# Reading the interface between a minibinder and ribonuclease VapC

The target is ribonuclease VapC from Novosphingobium: MIVVDASLAVKWYLREALTFKALDILYEHGGGIIVPDLFVSEVTGALVRRANIDKARRPDSEIAIARFMGLFETDALTAIRSAPETLTRAAALAMDLGHPLKDCIYLALAMERECPLVTADAKFAVKAREVWEAVRVLGA

The starting design is an 89-residue minibinder: GKEEVLKFLKLLGFTDEIKSDEDVEAMILIIAHILSKQYGVSEELFEKFIEVLVEMMEDKEKMEEFKSLNQEELIDAIEEILEEFLKEN

Here is the predicted structure of the unmutated complex.
Amino acid sequence: MIVVDASLAVKWYLREALTFKALDILYEHGGGIIVPDLFVSEVTGALVRRANIDKARRPDSEIAIARFMGLFETDALTAIRSAPETLTRAAALAMDLGHPLKDCIYLALAMERECPLVTADAKFAVKAREVWEAVRVLGA
Amino acid sequence: GKEEVLKFLKLLGFTDEIKSDEDVEAMILIIAHILSKQYGVSEELFEKFIEVLVEMMEDKEKMEEFKSLNQEELIDAIEEILEEFLKEN
Repeated sequence: MIVVDASLAVKWYLREALTFKALDILYEHGGGIIVPDLFVSEVTGALVRRANIDKARRPDSEIAIARFMGLFETDALTAIRSAPETLTRAAALAMDLGHPLKDCIYLALAMERECPLVTADAKFAVKAREVWEAVRVLGA
Repeated sequence: GKEEVLKFLKLLGFTDEIKSDEDVEAMILIIAHILSKQYGVSEELFEKFIEVLVEMMEDKEKMEEFKSLNQEELIDAIEEILEEFLKEN
């Protein structure tokens, strides 16, 4: 079981650095990936932003969004509702680390479920390791 | 094996009904990546293999051949190219 964040998952649909390593996470860990429910909005938002920056990319983003939503139908990913208690812990983490709440929601979930967090954000990973040793950087 | 690659392509939402150049290129690169891992190919050799595939995809006639294949046939074709590449490297 692992938690991934949006910085990793967007690479499944956008041709970016580390796309193959991000695909490995899905290939190797599919069916054991859990995410907070905000993850769905974050990944979808990134695909929308691609189209808003370049209107010609709208058909590509529509296809990518459909494929992304399909992952939840296959049980490859499980979205977990963020309970008020989890959000309260995430807020404390965010204030302790000096880091935005949204990233700390992923960290709080990983700690709660006693599983690794894999992120493509190396700066966040450095901070998060201060409180959770099972934080990994994609490609490291 | 091949069944795992096919299952993964379907997980990502690829079908035999979508034949855009972009989708075929994406499938080729994904197939190449997974097969390279199954064969234990080093990162260095994998990058060289990808360069070979990119050059082939730039060839209009080769690209049309790839586009004519279903997913199982495409996996077989890429595996054959990988095996030839490894004999030379």

The site centers on a target helix that presents nonpolar surface at Phe20, Leu23, Leu26 and Tyr27, with charges at Lys21 and Asp24. The binder's first three helices gather around it, while a loop and the second helix reach target Arg67.

All structures and outcomes here are computed rather than measured, with each mutation's effect inferred from how a structure prediction model scores the interface. Every trial mutates the current lead, the best binder so far, and its mutations carry forward only if they improve on it.

## Trial 1

What does F8H+E22D+Q38N do to the starting design? It brings a large predicted loss. Binder Phe8, in helix 1, originally rests against target Leu26 and Tyr27, whereas Glu22 and Gln38 in binder helix 2 only graze the target. The variant cannot be placed reliably. A polar histidine on a nonpolar patch is a plausible cause, though the three effects are not separated.

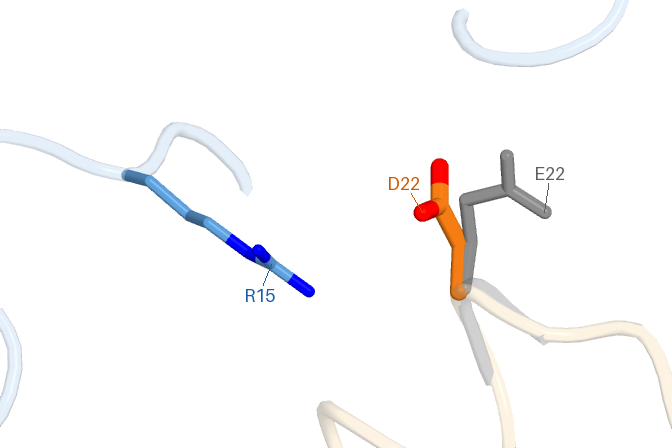
E22D is shown near target Arg15, with the variant laid onto the earlier pose, the old side chain gray, the new one orange and the target blue. Throughout, dashed lines are the polar contacts of just the one model drawn; some don't hold up in repeat predictions, and the text doesn't count them.

## Trial 2

How does helix 1 take an acid, L11E? The variant scores below the current lead. Binder Leu11 nestles among target Leu26, Leu71, Thr74 and Ala76, and glutamate loses both leucines. A new hydrogen bond from binder Gln38 to target Tyr27 apparently cannot repay that lost hydrophobic contact.

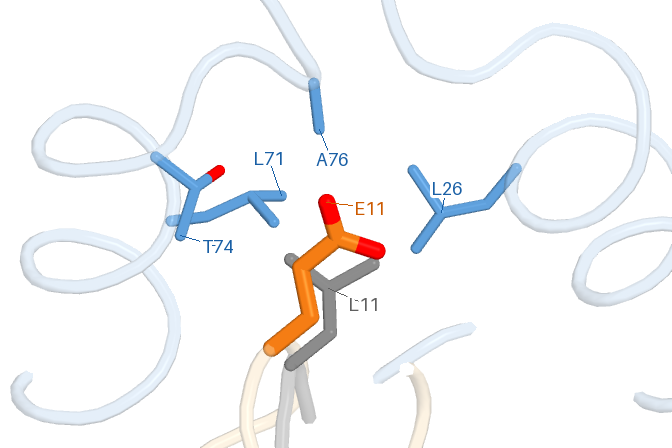
L11E is shown with target Leu26, Leu71, Thr74 and Ala76.

## Trial 3

What about a base there and a ring in helix 2, L11R+L29F? The pair is inferior by the score. Binder Arg11 touches target Gly30 and Ala76 but neither leucine, while binder Phe29 keeps target Phe20 and adds Arg15. The charge at position 11 is the likelier culprit.

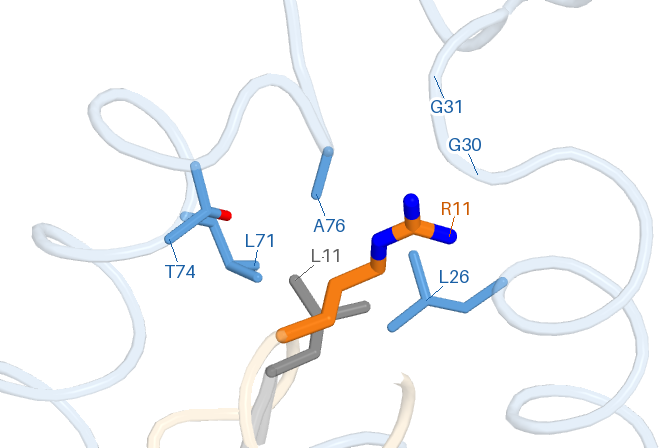
L11R appears among target Leu26, Gly30, Leu71, Thr74 and Ala76.

## Trial 4

What happens with F8Q alone? It is predicted to be strongly deleterious. The ring that lay against target Leu26 and Tyr27 becomes a polar amide, and the model finds no dependable arrangement for the complex. This patch seems to need a nonpolar partner.

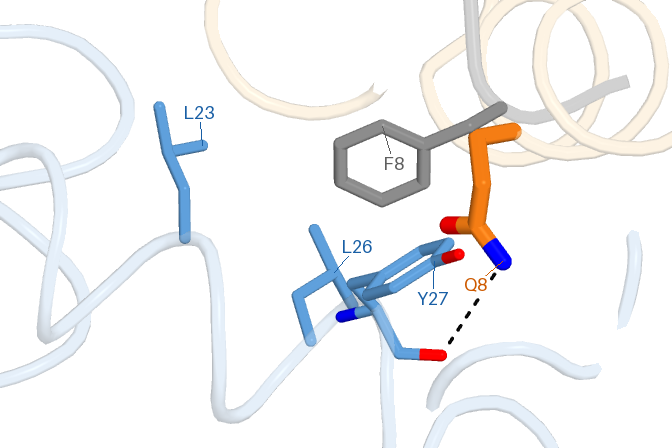
F8Q is drawn beside target Leu23, Leu26 and Tyr27.

## Trial 5

How does a larger aromatic, F8W, fare? It scores far below the current lead, still the starting design. Again the binder's placement is uncertain. Tryptophan offers plenty of nonpolar surface, so size or shape probably also matters beside target Leu26 and Tyr27.

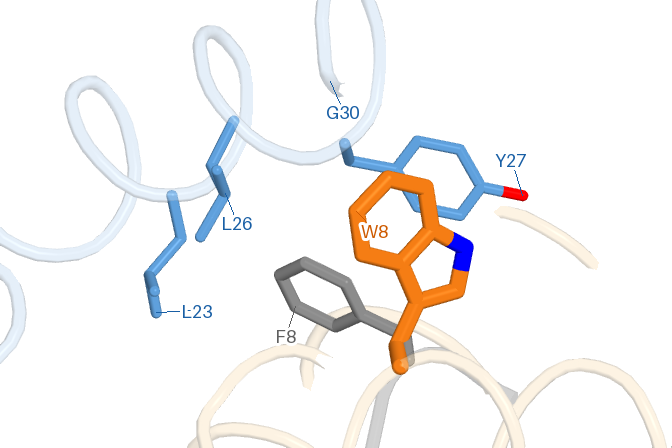
F8W is shown with target Leu23, Leu26, Tyr27 and Gly30.

## Trial 6

What comes of E4R+F8M+I34T, spanning helices 1 and 2? The result is a predicted gain, and this becomes the current lead. Binder Glu4 had a hydrogen bond to target Tyr27; Arg4 lies against that residue and bonds to its backbone. Binder Met8 retains target Leu26 and Tyr27, and the smaller binder Thr34 still meets Tyr27. Nearby, binder Leu12 trades target Leu23 for Trp12. Flexible, nonpolar methionine may suit this patch, but no single mutation can take the credit.

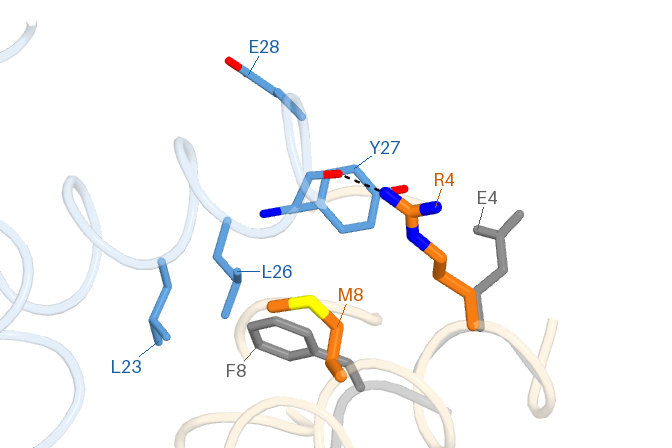
F8M and E4R appear with target Leu23, Leu26, Tyr27 and Glu28.

## Trial 7

What does H33W do in helix 2? It yields a predicted loss. Binder His33 hydrogen-bonds to target Asp24 and the backbone of Phe20. Tryptophan spreads across target Phe20, Leu23, Asp24 and Tyr27 but makes neither bond, and binder Leu29 loses target Phe20. Well-placed polar bonds appear to outweigh broader coverage.

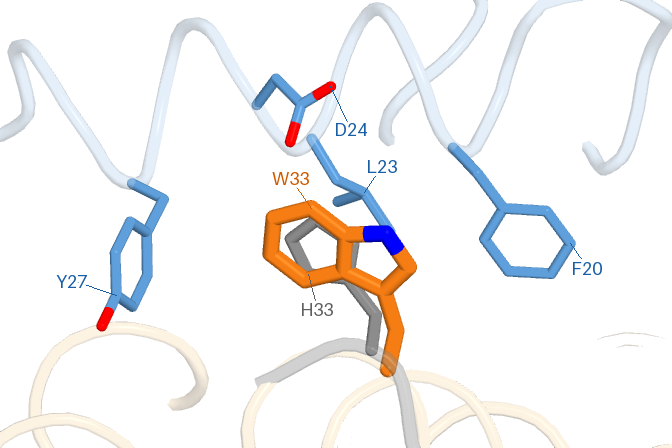
H33W is drawn with target Phe20, Leu23, Asp24 and Tyr27.

## Trial 8

Does moving a side-chain branch in helix 1, L12I, matter? It is predicted to be neutral and is not carried forward. Both isomers touch target Trp12, Tyr13 and Leu26, consistent with similar nonpolar groups doing a similar job in this design.

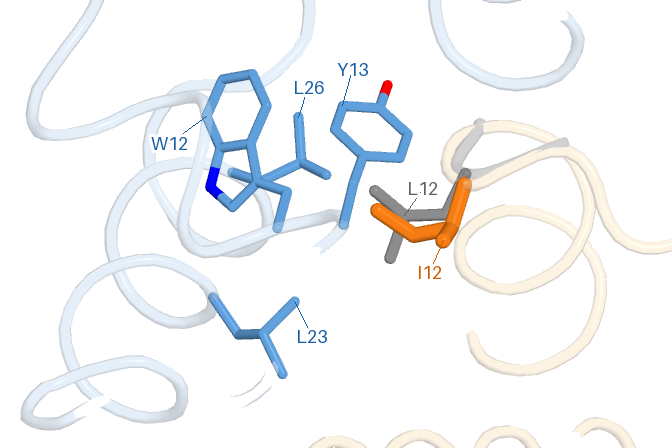
L12I is shown beside target Trp12, Tyr13, Leu23 and Leu26.

## Trial 9

What if both neighboring leucines change, as L11K+L12V? The variant scores below the current lead. Binder Lys11 keeps target Leu26 and Ala76 but loses Thr74, and the shorter binder Val12 reaches only target Tyr13. Either the added charge or the thinner packing could be responsible.

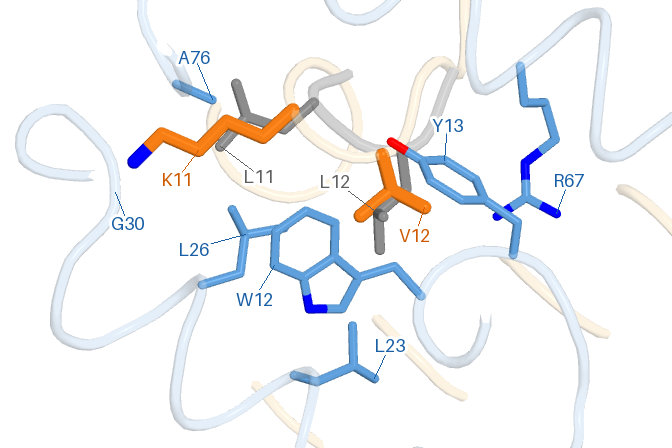
L11K+L12V appears with target residues including Trp12, Tyr13, Leu26 and Ala76.

## Trial 10

How does R4E+M57F compare? It is superior by the score, and both mutations are kept. The restored binder Glu4 hydrogen-bonds to target Tyr27, replacing arginine's packing and backbone bond. Position 57, in binder helix 3, has no consistent target contact before or after. These contacts do not explain the gain.

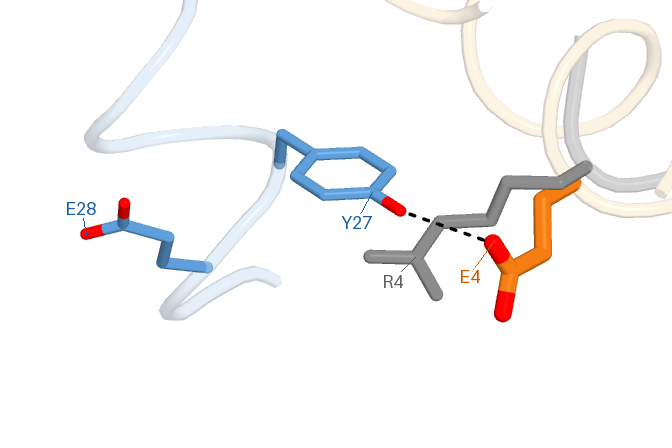
R4E is drawn near target Tyr27 and Glu28.

## Trial 11

What follows from F14Q+V54K, in a loop and helix 3? The score is essentially unchanged, so the current lead stays. Binder Phe14 leans on target Arg67, which glutamine only brushes, and position 54 holds no lasting contact either way. Binder Glu22 gains contact with target Arg15. The loop's ring may be dispensable, or its loss may be offset.

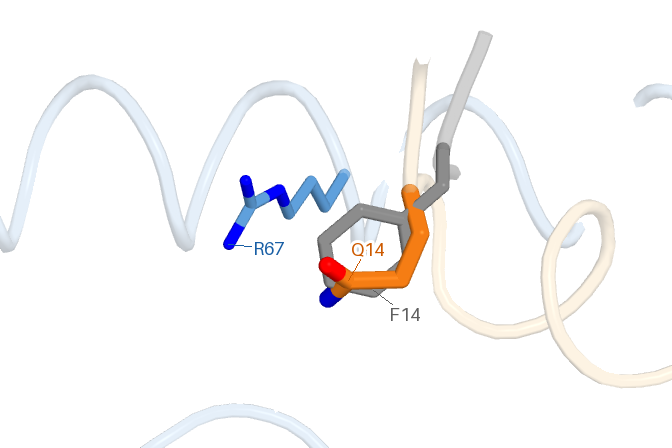
F14Q is shown next to target Arg67.

## Trial 12

How does a phenyl ring fare in place of histidine, H33F? It is predicted to be deleterious. Like tryptophan, it covers target Phe20, Leu23, Asp24 and Tyr27 without the hydrogen bond to Asp24. Other contacts shift: binder Glu22 gains a salt bridge to target Arg50, while binder Leu29 and Ile50 leave target Phe20. Both replacements point to the value of a compact hydrogen-bond donor.

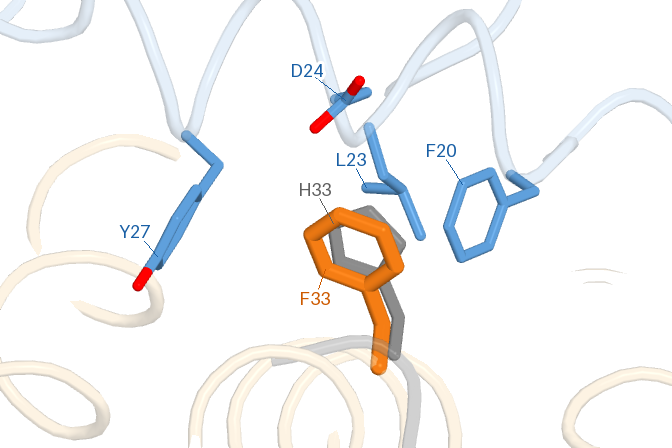
H33F appears with target Phe20, Leu23, Asp24 and Tyr27.

## Trial 13

What is the effect of K37W in helix 2? A large predicted loss follows. Binder Lys37 forms salt bridges with target Asp24 and Glu28 while lying along Tyr27. Tryptophan touches Asp24 and Tyr27 but carries no charge, which probably leaves this acidic stretch poorly matched.

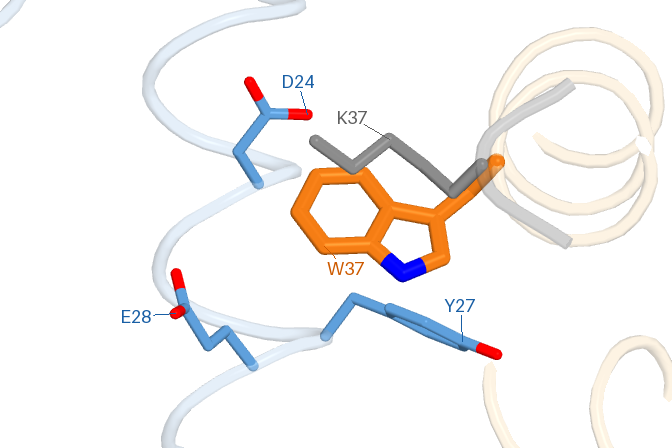
K37W is drawn with target Asp24, Tyr27 and Glu28.

## Trial 14

What about enlarging a ring in helix 3 with F46W? It is inferior by the score. Either ring meets target Phe20, but the surroundings rearrange. Binder Lys37 and Glu43 gain contact with Phe20, binder Leu29 loses it, and Lys37 gives up its bridge to target Glu28. The extra bulk may unsettle its neighbors.

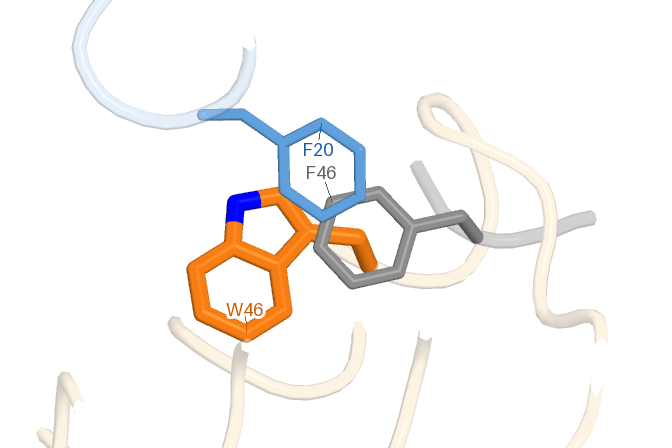
F46W is shown beside target Phe20.

## Trial 15

How does L12I fare now that the binder carries Glu4 and Phe57? This time it scores below the current lead. Isoleucine keeps target Trp12, Tyr13 and Leu26 and even adds Leu23, so the contacts offer no clear explanation. A mutation that is neutral in one background need not stay so in another.

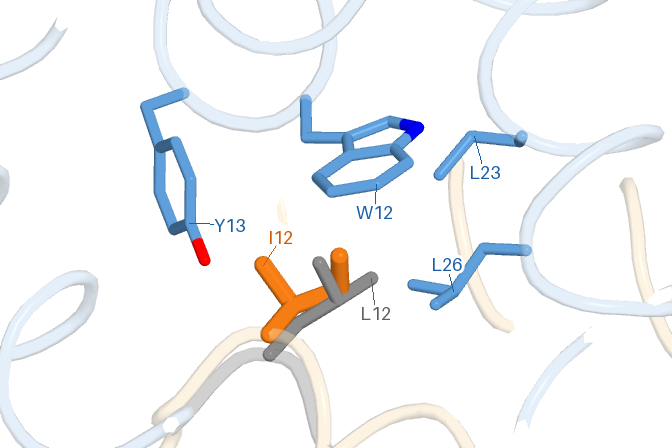
L12I appears among target Trp12, Tyr13, Leu23 and Leu26.

## Trial 16

What does an amide in helix 2, A26N, bring? It is predicted to be beneficial and joins the current lead. Binder Ala26 had no regular partner, whereas Asn26 hydrogen-bonds to the backbone of target Tyr13. The backbone of binder Leu12 also bonds to Tyr13, and binder Thr15 and the Glu17 backbone bond to target Arg67. These additions seem to outweigh lost contacts with target Thr74 and Glu28.

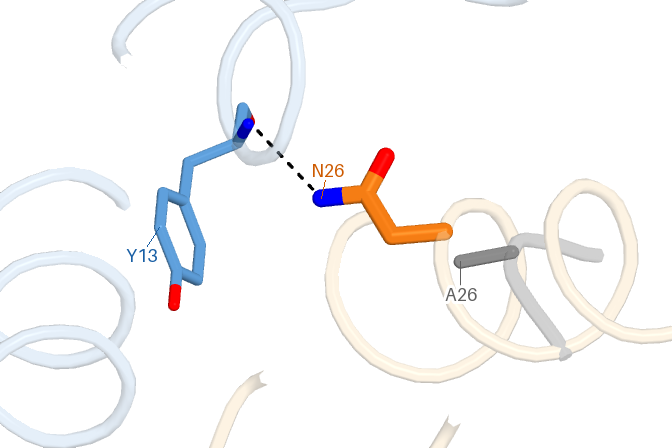
A26N is drawn next to target Tyr13.

## Trial 17

How does the aromatic replacement L12F turn out? It scores far below the current lead. Phenylalanine touches target Trp12, Tyr13, Leu23 and Leu26, but the newly acquired hydrogen bonds to target Tyr13 and Arg67 disappear. The larger ring plausibly displaces that network, and new links, including one from the binder's Gly13 backbone to Arg67, do not appear to compensate.

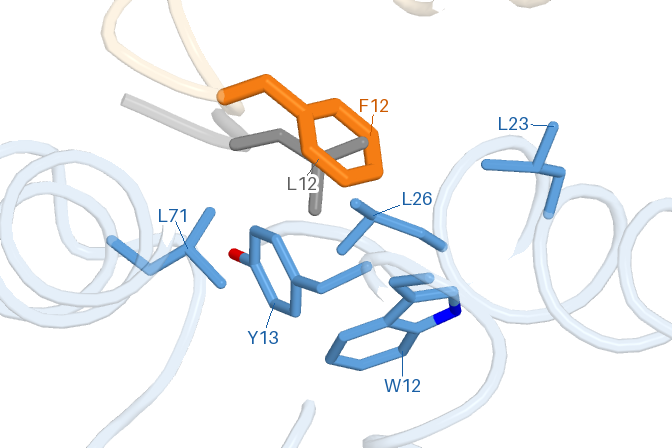
L12F is shown with target Trp12, Tyr13, Leu23, Leu26 and Leu71.

## Trial 18

What happens when V54D puts an acid in helix 3? It gives a predicted gain and is carried forward. Binder Val54 scarcely reaches target Arg15, whereas Asp54 forms a salt bridge with it. Complementary charge is the likely reason, consistent with lysine finding no partner here in trial 11.

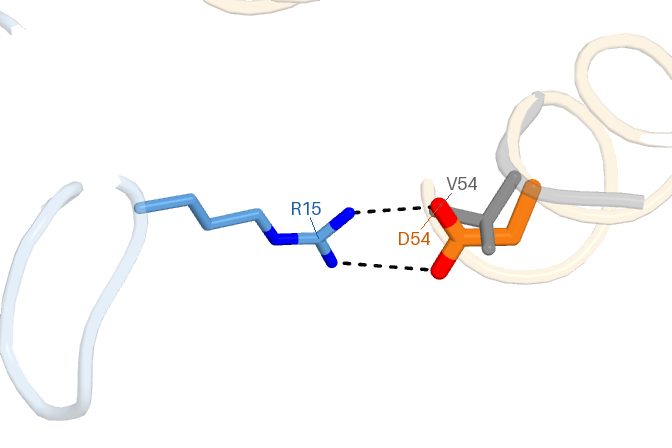
V54D appears beside target Arg15.

## Trial 19

What does M8F+L11I+I30T do across helices 1 and 2? The combination is inferior by the score and is set aside. Binder Phe8 adds target Leu23, but binder Ile11 loses target Ala76, and binder Thr30 hardly meets Leu23, where Ile30 had rested. Reduced packing at positions 11 and 30 may be the cost, though neither is isolated.

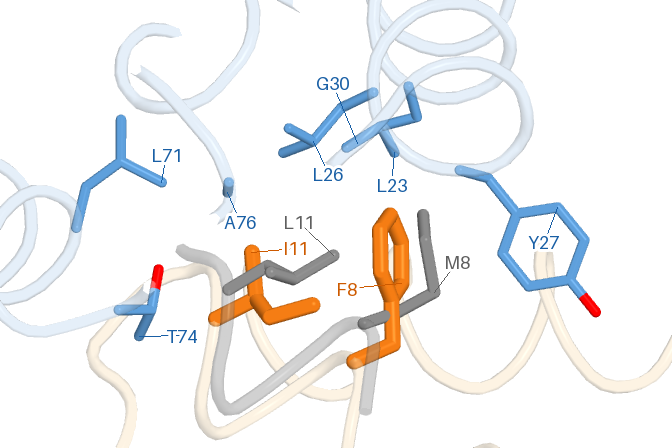
L11I and M8F are drawn with target residues including Leu23, Leu26, Tyr27 and Ala76.

## The resulting design

The best design overall comes from trial 18: GKEEVLKMLKLLGFTDEIKSDEDVENMILIIAHTLSKQYGVSEELFEKFIEVLDEMFEDKEKMEEFKSLNQEELIDAIEEILEEFLKEN

It differs from the start by F8M+A26N+I34T+V54D+M57F, scores far above it, and has a confidently predicted interface.

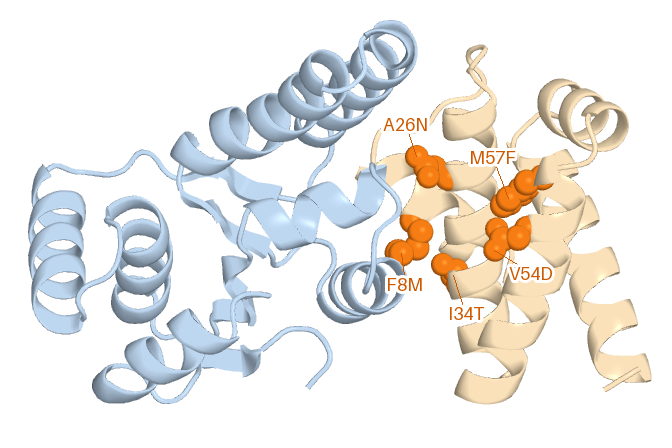
The whole final complex is shown with the target pale blue, the binder pale orange and the side chains that differ from the start as orange spheres.

## What this target wants from a binder

The predictions favor medium-sized nonpolar side chains on binder helix 1: Met8 against target Leu26 and Tyr27, Leu11 against target Leu26 and Ala76, and Leu12 against target Trp12, Tyr13 and Leu26. Binder Leu29, Phe46 and Ile50 surround target Phe20, and binder Ile30 covers target Leu23.

Around that core, they favor matched polar groups. Binder His33 and Lys37 offer target Asp24 a hydrogen bond and a positive charge, binder Asn26 reaches the backbone of target Tyr13, and binder Asp54 pairs with target Arg15. Further modelled salt bridges, not tested individually, involve binder Glu22, Asp23 and Glu43.

The predictions disfavor glutamine or tryptophan at binder position 8, charge at 11, and bulkier aromatic replacements at 12, 33, 37 and 46. On this surface, touching more residues appears to count for less than fitting closely while preserving nearby hydrogen bonds and salt bridges.